Reshaping a nanobody against a cellobiose-specific IIA protein

The surface covered by the binder is a helical face on the cellobiose-specific IIA component of the phosphotransferase system from an Erysipelotrichaceae bacterium. It mixes small side chains with polar, charged and hydrophobic ones. The binder is a nanobody (VHH) of 122 residues.

Target sequence: MKNMELTCFNIISNAGAAKSAFLDALSAIKIKQFDSAKTKLKEGEHFLREAHKTHMGIISQEASGIKTEFSLLLMHAEDQINTAEIIKILVDELIQLYPKK

Starting nanobody sequence: QVQLQESGGGLVQAGGSLRLSCAASGSGVSLSPMGWYRQAPGKEREFVATISVDGSASYADSVKGRFTISRDNAKNTVYLQMNSLKPEDTAVYYCAVSVPVLDLLGRSKRYWGQGTQVTVSS

Backbone model:
């Protein structure tokens, strides 16, 4: 697998894991499993941080003069990390609407 | 269907080493992040280490410098080398993989192994 394809799959896979963890945290809050939700939020933040770390590597290479070739896979990686960020923001806000125990 | 089988747990004296293995099979595992989690009695399952398909690894602070995660993509197997073991490392260790599902949100499904007991004596 080529380096850029592997990099894009890294972003996509971690973003997907982050989305699932954030949505699971919201589900846990809905049934008042607050400790489980906190654990799932931390898992999601970890996966999202991994996706961002990989994405920043691409940006750093481009800033150093190494051009990034466009591809549909790269565009997909970009939109998956962005949607994971949006889901995190929405879940963070929705959780605040639920009273703590 | 994804299946995970851990091995390598056991009893070891403090300061000793163990190497855990987790063989994964099923669609999508070769491109998915894999990791190790642990659960001590009466505690919640906690993160230990993860490794992405490109070999990038991350560790919990409590195990940095002592544990090393690696993967053999040809065998779909992830390893956890545990050195300088402490009694507080005693737990059931679970292997996990997050496999993308083809849904509109781009989510992944988490699969867990059955766990392997690691016991570190004083």

Numbering is sequential along each chain and follows no antibody scheme. All structures are models, and every binding outcome is a prediction drawn from them, not a measurement.

At the start, the nanobody's CDR1 loop lies against target Phe9 and Ser13, CDR2 spans target Leu6, Asn10, Asn14, His46 and Glu50, and CDR3 follows the helix from target Gly16 to Leu23. Each step mutates the nanobody and is compared with the reference, the best design so far.

Following p.Ser58Arg, predicted binding is reduced. Ser58 in CDR2 hydrogen-bonds to target Glu50, whereas the variant cannot be placed reliably on the target. Arginine could in principle pair with glutamate, but it may be too long for a gap that serine already bridges.

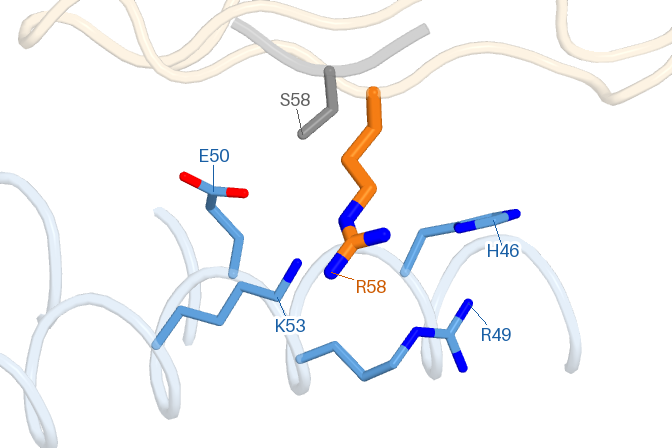
The p.Ser58Arg site with target His46, Arg49, Glu50 and Lys53; in the close-ups, old side chains are gray, new ones orange and target residues blue. Dashes in these pictures mark polar contacts in a single prediction; a bond that most other predictions lack is treated as absent in the text.

For the p.Asp54Ser variant, binding probably persists about unchanged. Asp54 in CDR2 rests against target Leu6 and Asn10 and hydrogen-bonds to the latter, while serine only grazes target Asn3. Nanobody Ser52 also loses its bond to target Asn14, but Pro100 settles against target Ser13, and framework Glu44 leaves the like-charged target Asp35. These shifts may cancel out.

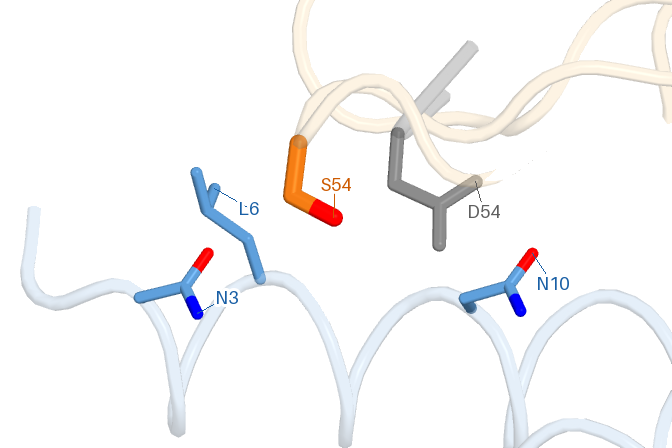
The p.Asp54Ser site with target Asn3, Leu6 and Asn10.

On this prediction, p.Asp54Asn/p.Gly106Lys/p.Arg107Val would make binding weaker. Besides altering Asp54, the set shortens CDR3 Arg107, which leans on target Leu23, and puts a positive charge where Gly106 skims target Gly16, Lys19 and Gln80. No dependable complex emerges. Crowding or repulsion near that target lysine is plausible, but the mutations cannot be judged separately.

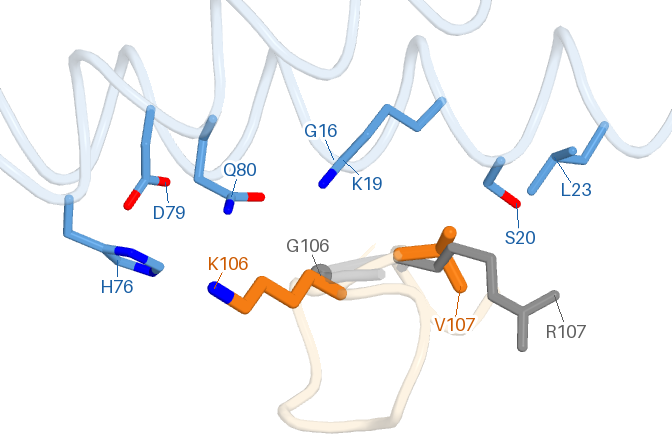
The p.Gly106Lys and p.Arg107Val sites with target Gly16, Lys19, Leu23 and Gln80.

When p.Leu31Tyr/p.Thr50Leu/p.Arg110Val is modeled, the complex is destabilized. In the reference, CDR1 Leu31 contacts target Met1 and Phe9, CDR2 Thr50 hydrogen-bonds to target His46, and CDR3 Arg110 forms a salt bridge with target Glu43 while lying against target Phe47. The variant's position is uncertain, but leucine and valine cannot supply those polar interactions.

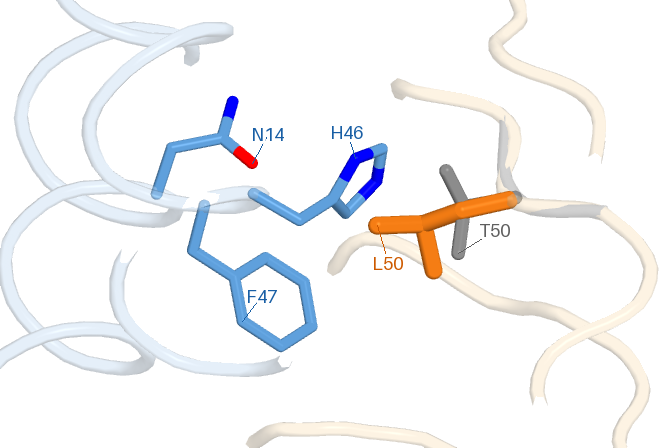
The p.Thr50Leu site with target Asn14, His46 and Phe47, the variant overlaid on the earlier design's pose.

Predicted binding after p.Val53Tyr is on par with that of the reference. Both side chains at this CDR2 position touch target Leu6. Nanobody Pro33 gains contact with target Phe47 and Ser56 bonds to target Glu50, while Leu31 loses target Met1 and its backbone bond to target Ser13. The ring seems to be accommodated without net benefit.

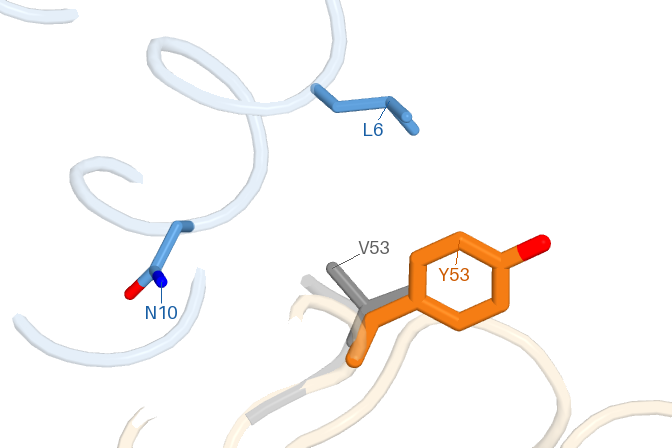
The p.Val53Tyr site with target Leu6 and Asn10.

Following p.Leu31Glu/p.Ala57Ile/p.Pro100Ser, modeled binding is reduced. Ala57 in CDR2 and Pro100 in CDR3 originally make only glancing contact with target Lys53 and Ser13, respectively, and the variant has no well-defined placement. A carboxylate may be a poor substitute for leucine beside target Phe9, although the other mutations could contribute.

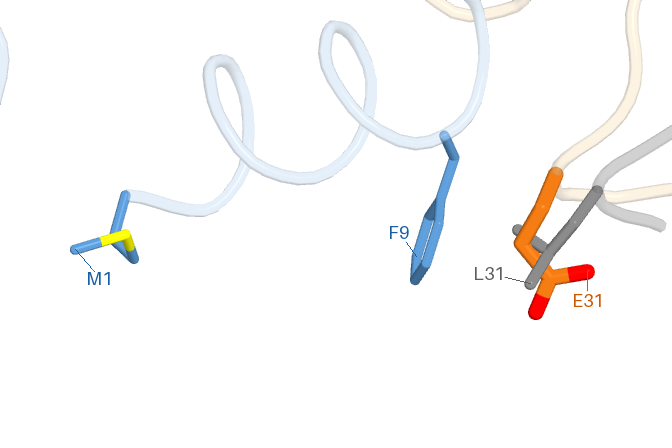
The p.Leu31Glu site with target Met1 and Phe9.

For the p.Asp54Asn/p.Gly106Phe/p.Ser108Gln variant, binding probably deteriorates. CDR3 Ser108 nestles against target Gly16, and its backbone hydrogen-bonds to that residue's backbone and to target Ser20. So close an approach may leave little room for glutamine or a nearby phenylalanine, though the model is too uncertain to show a culprit.

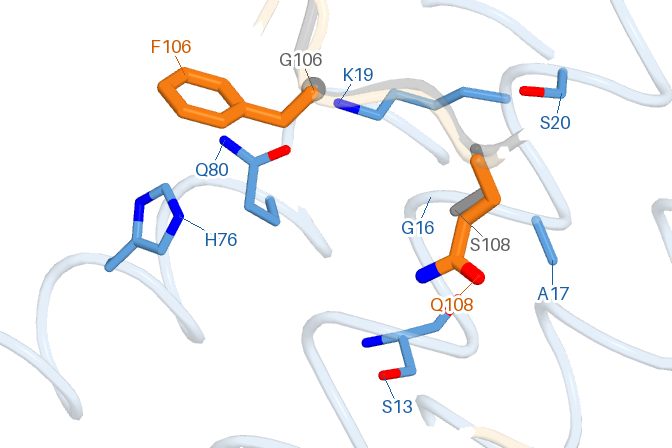
The p.Gly106Phe and p.Ser108Gln sites with target Ser13, Gly16, Lys19, Ser20 and Gln80.

On this prediction, p.Thr50Val/p.Ser98Pro/p.Gly106Ala would weaken binding. Valine lacks the hydroxyl that Thr50 offers target His46. Proline restricts the CDR3 backbone where Ser98 brushes target Ala17 and Phe47, and alanine removes glycine's flexibility. Any of these could explain why no convincing complex forms.

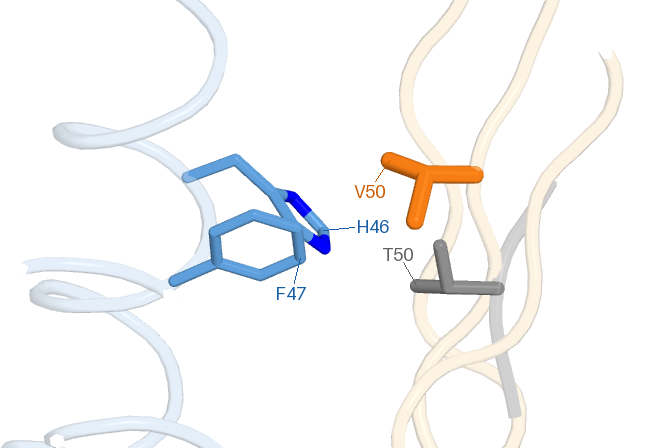
The p.Thr50Val site with target His46 and Phe47.

When p.Thr50Tyr/p.Ser52Arg/p.Pro100His is modeled, the complex is destabilized. Thr50 and Ser52 in CDR2 use short side chains to hydrogen-bond to target His46 and Asn14. All three replacements are bulkier, so crowding is a reasonable inference, but their contacts cannot be resolved.

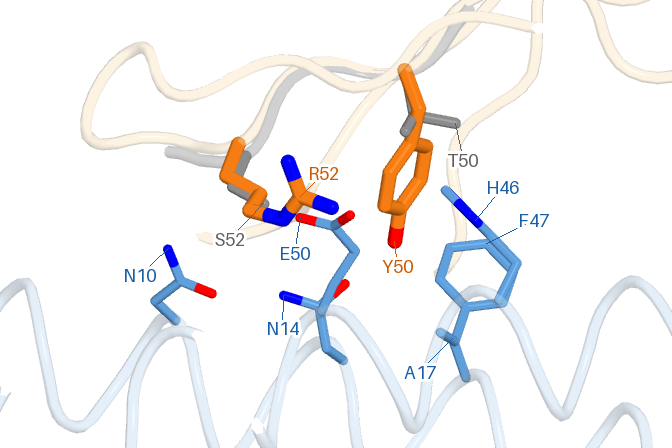
The p.Thr50Tyr and p.Ser52Arg sites with target Asn14, His46, Phe47 and Glu50, the variant overlaid on the earlier design's pose.

Predicted binding after p.Ser108Pro is worse than that of the reference. The backbone bonds from Ser108 to target Gly16 and Ser20 give way to an unreliable placement. Proline has no amide hydrogen and constrains the chain. Together with the glutamine variant, this suggests that the site needs both a small side chain and an available backbone.

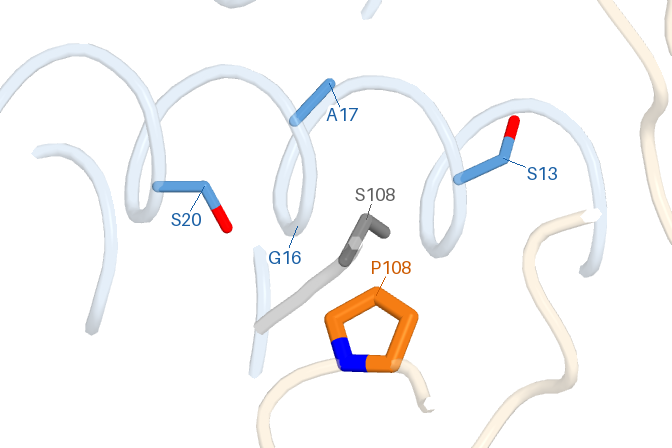
The p.Ser108Pro site with target Ser13, Gly16, Ala17 and Ser20.

Following p.Gly106Pro, predicted binding is reduced, and the nanobody finds no settled position. Gly106 has only slight contact with the target, so its value may lie in allowing a tight turn close to the helix. That would also fit the earlier variants carrying lysine, phenylalanine or alanine here.

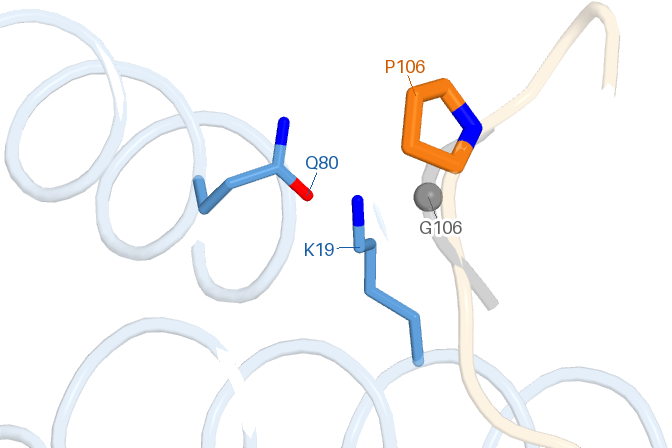
The p.Gly106Pro site with target Lys19 and Gln80.

For the p.Leu31Ser/p.Gly106Pro/p.Arg107Phe variant, binding probably deteriorates. Serine offers target Phe9 less surface than leucine does, and phenylalanine replaces the flexible arginine beside target Leu23. The modeled arrangement is again doubtful. Since p.Gly106Pro is unfavorable alone, little can be concluded about its companions.

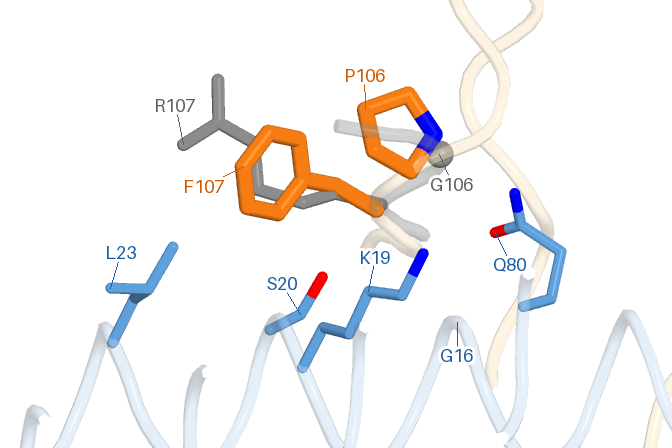
The p.Gly106Pro and p.Arg107Phe sites with target Gly16, Lys19, Ser20, Leu23 and Gln80.

On this prediction, p.Ser52Gln/p.Leu105Asp/p.Gly106Leu would make binding weaker. Glutamine lengthens the side chain that bonds to target Asn14. CDR3 Leu105 binds target Lys19 through its backbone, so an aspartate there need not yield a salt bridge. No trustworthy complex is obtained, and the loss of Gly106 is again a possible cause.

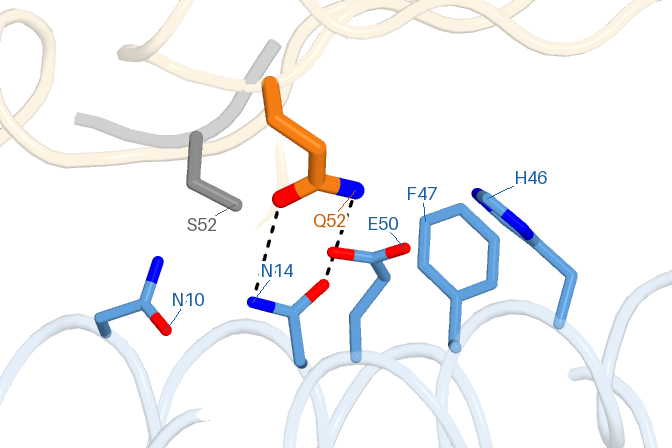
The p.Ser52Gln site with target Asn10, Asn14, His46, Phe47 and Glu50.

When p.Val53Phe/p.Gly106Ser/p.Arg107Tyr is modeled, the complex is destabilized and its geometry unclear. Position 53 has already tolerated an aromatic ring beside target Leu6. Suspicion therefore falls more on the CDR3 pair near target Lys19 and Leu23, although neither mutation is tested alone.

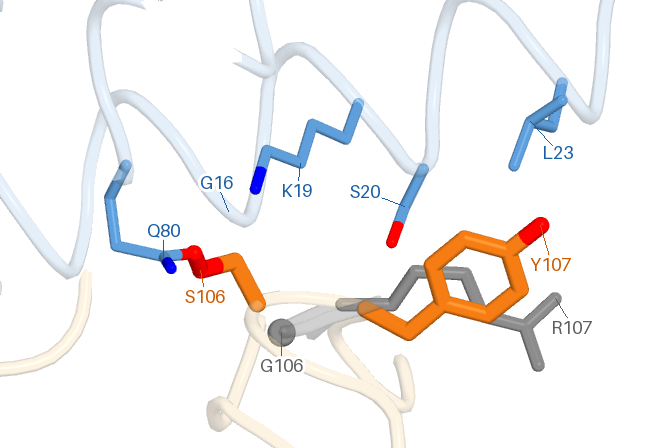
The p.Gly106Ser and p.Arg107Tyr sites with target Gly16, Lys19, Ser20, Leu23 and Gln80.

Predicted binding after p.Ser56His is about equal to that of the reference. Ser56 in CDR2 scarcely reaches target Asn10, and histidine makes no consistent contact, which suggests a peripheral position. The shifts around nanobody Glu44, Ser52 and Pro100 repeat those seen with p.Asp54Ser. The starting design remains the reference.

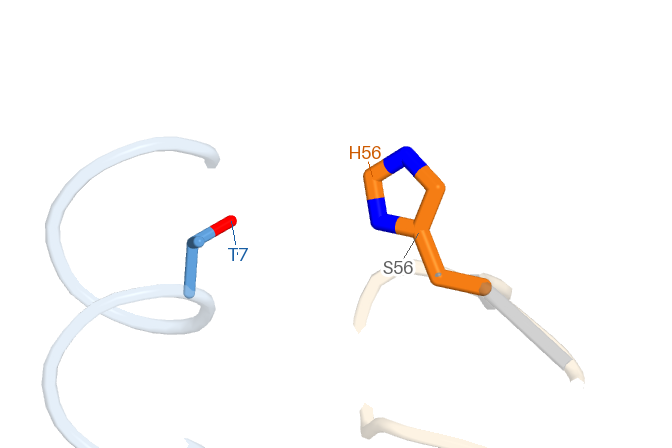
The p.Ser56His site with target Thr7, the old binder overlaid on the new pose.

Following p.Leu104Pro, predicted binding is enhanced. Neither residue at this CDR3 position makes steady contact with the target, but nearby Arg107 now lies against target Lys19. Direct contacts at the site do not explain the gain; proline may favor the loop's bound shape. This variant becomes the reference.

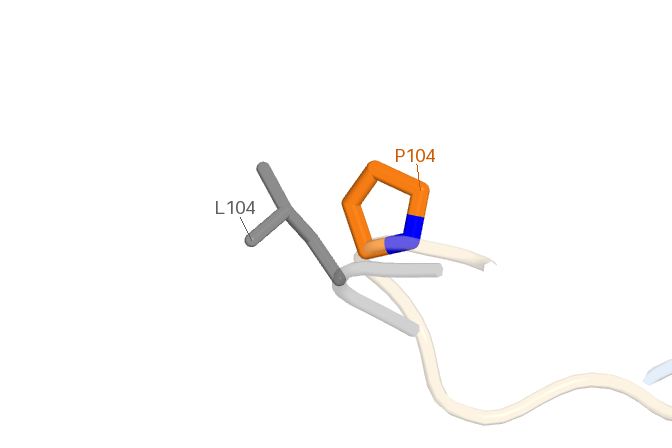
The p.Leu104Pro site, with no target residue close enough to be drawn.

For the p.Leu31Arg/p.Ser98Val/p.Pro100Val variant, binding probably improves greatly. Where Ser98 and Pro100 made marginal contact, Val98 fits against target Ser13 and Phe47, and Val100 against target Ile12 and Ser13. Nanobody Ser108 also gains contact with target Ser13 and a hydrogen bond to its backbone. Arg31 retains target Phe9, though not the leucine's contact with target Met1 or backbone bond to target Ser13.

The bonds from nanobody Thr50 and Ser52 to target His46 and Asn14 disappear, as does the contact of Arg107 with target Leu23. Closer hydrophobic packing by CDR3 plausibly outweighs these losses, but no single mutation can be credited. All three join Pro104 in the new reference.

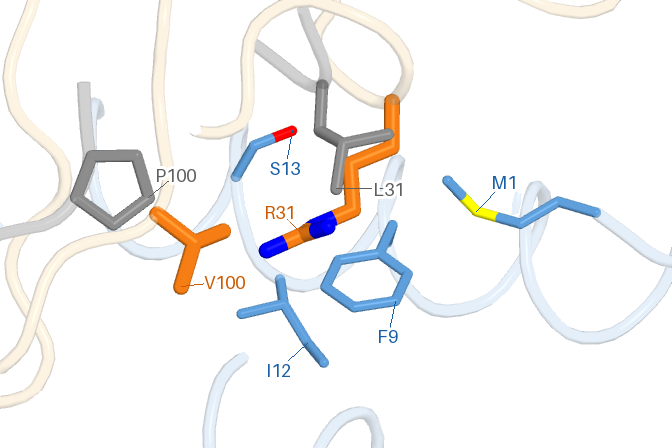
The p.Leu31Arg and p.Pro100Val sites with target Met1, Phe9, Ile12 and Ser13.

On this prediction, p.Asp54Thr would make binding stronger. In the current reference, Asp54 no longer has a stable contact, whereas threonine rests against target Leu6. Its methyl group may provide nonpolar surface that serine, neutral in the starting background, lacks. The mutation is carried forward.

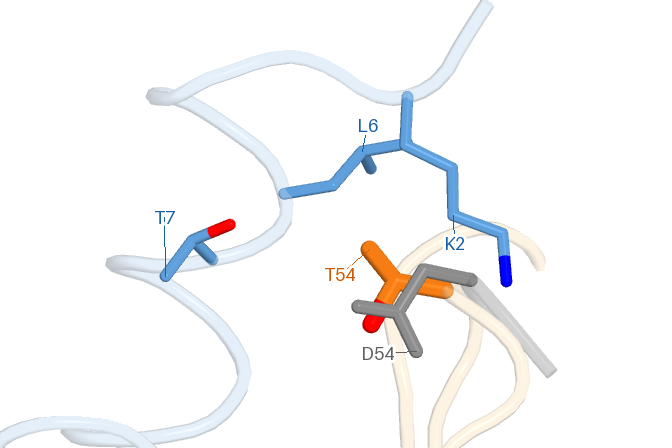
The p.Asp54Thr site with target Lys2, Leu6 and Thr7.

When p.Val100Asp/p.Leu105Phe/p.Arg107His is modeled, the complex is greatly destabilized and no reliable arrangement remains. Aspartate brings a charge to the position where valine meets target Ile12 and Ser13. The other mutations alter Leu105, whose backbone binds target Lys19, and Arg107, which lies along target Lys19 and Ser20. Burying a carboxylate is a likely cost, but its share is unknown.

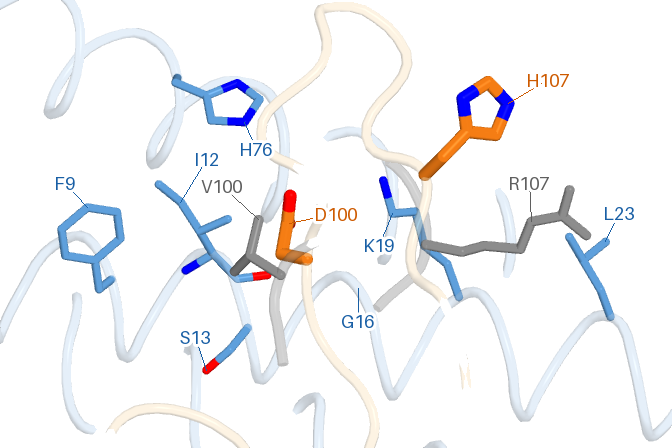
The p.Val100Asp and p.Arg107His sites with target Ile12, Ser13, Gly16, Lys19 and Leu23.

The best design overall carries p.Leu31Arg/p.Asp54Thr/p.Ser98Val/p.Pro100Val/p.Leu104Pro. It is predicted to bind far better than the starting nanobody, through a confidently modeled interface.

Final nanobody sequence: QVQLQESGGGLVQAGGSLRLSCAASGSGVSRSPMGWYRQAPGKEREFVATISVTGSASYADSVKGRFTISRDNAKNTVYLQMNSLKPEDTAVYYCAVVVVVLDPLGRSKRYWGQGTQVTVSS

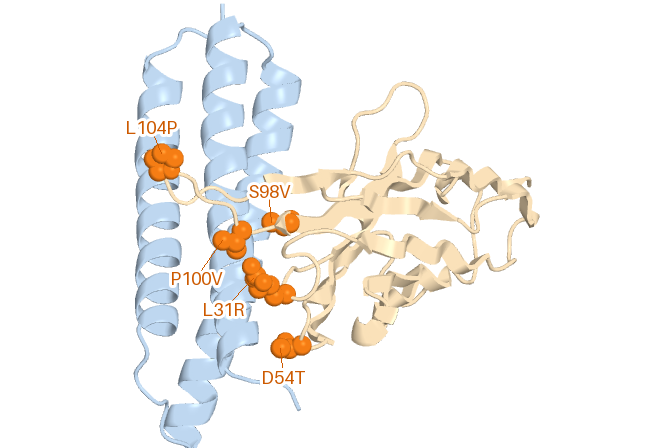
The final complex, with the target pale blue, the binder pale orange and the side chains that differ from the start as orange spheres.

Against this target, the predictions favor a CDR3 that fits closely along the helix. Compact hydrophobic side chains at nanobody positions 98 and 100 cover target Ile12, Ser13 and Phe47. Gly106 and a small Ser108 appear to permit backbone hydrogen bonding to target Gly16, Lys19 and Ser20, with proline helpful at position 104. Arg107 lies along the same helix, and Arg110 pairs with target Glu43.

Around this core, the models favor a long side chain at nanobody position 31 against target Phe9, valine and threonine at 53 and 54 against target Leu6, and a short Ser58 bonding to target Glu50 and Lys53. Framework Glu44 and Phe47 add contacts with target Thr39 and His46. The clearest things to avoid are proline at nanobody position 106 or 108 and arginine at 58. Other replacements of Gly106, bulk at 50 or 52 and a negative charge at 31 or 100 also look unfavorable, though that evidence comes only from combined mutations.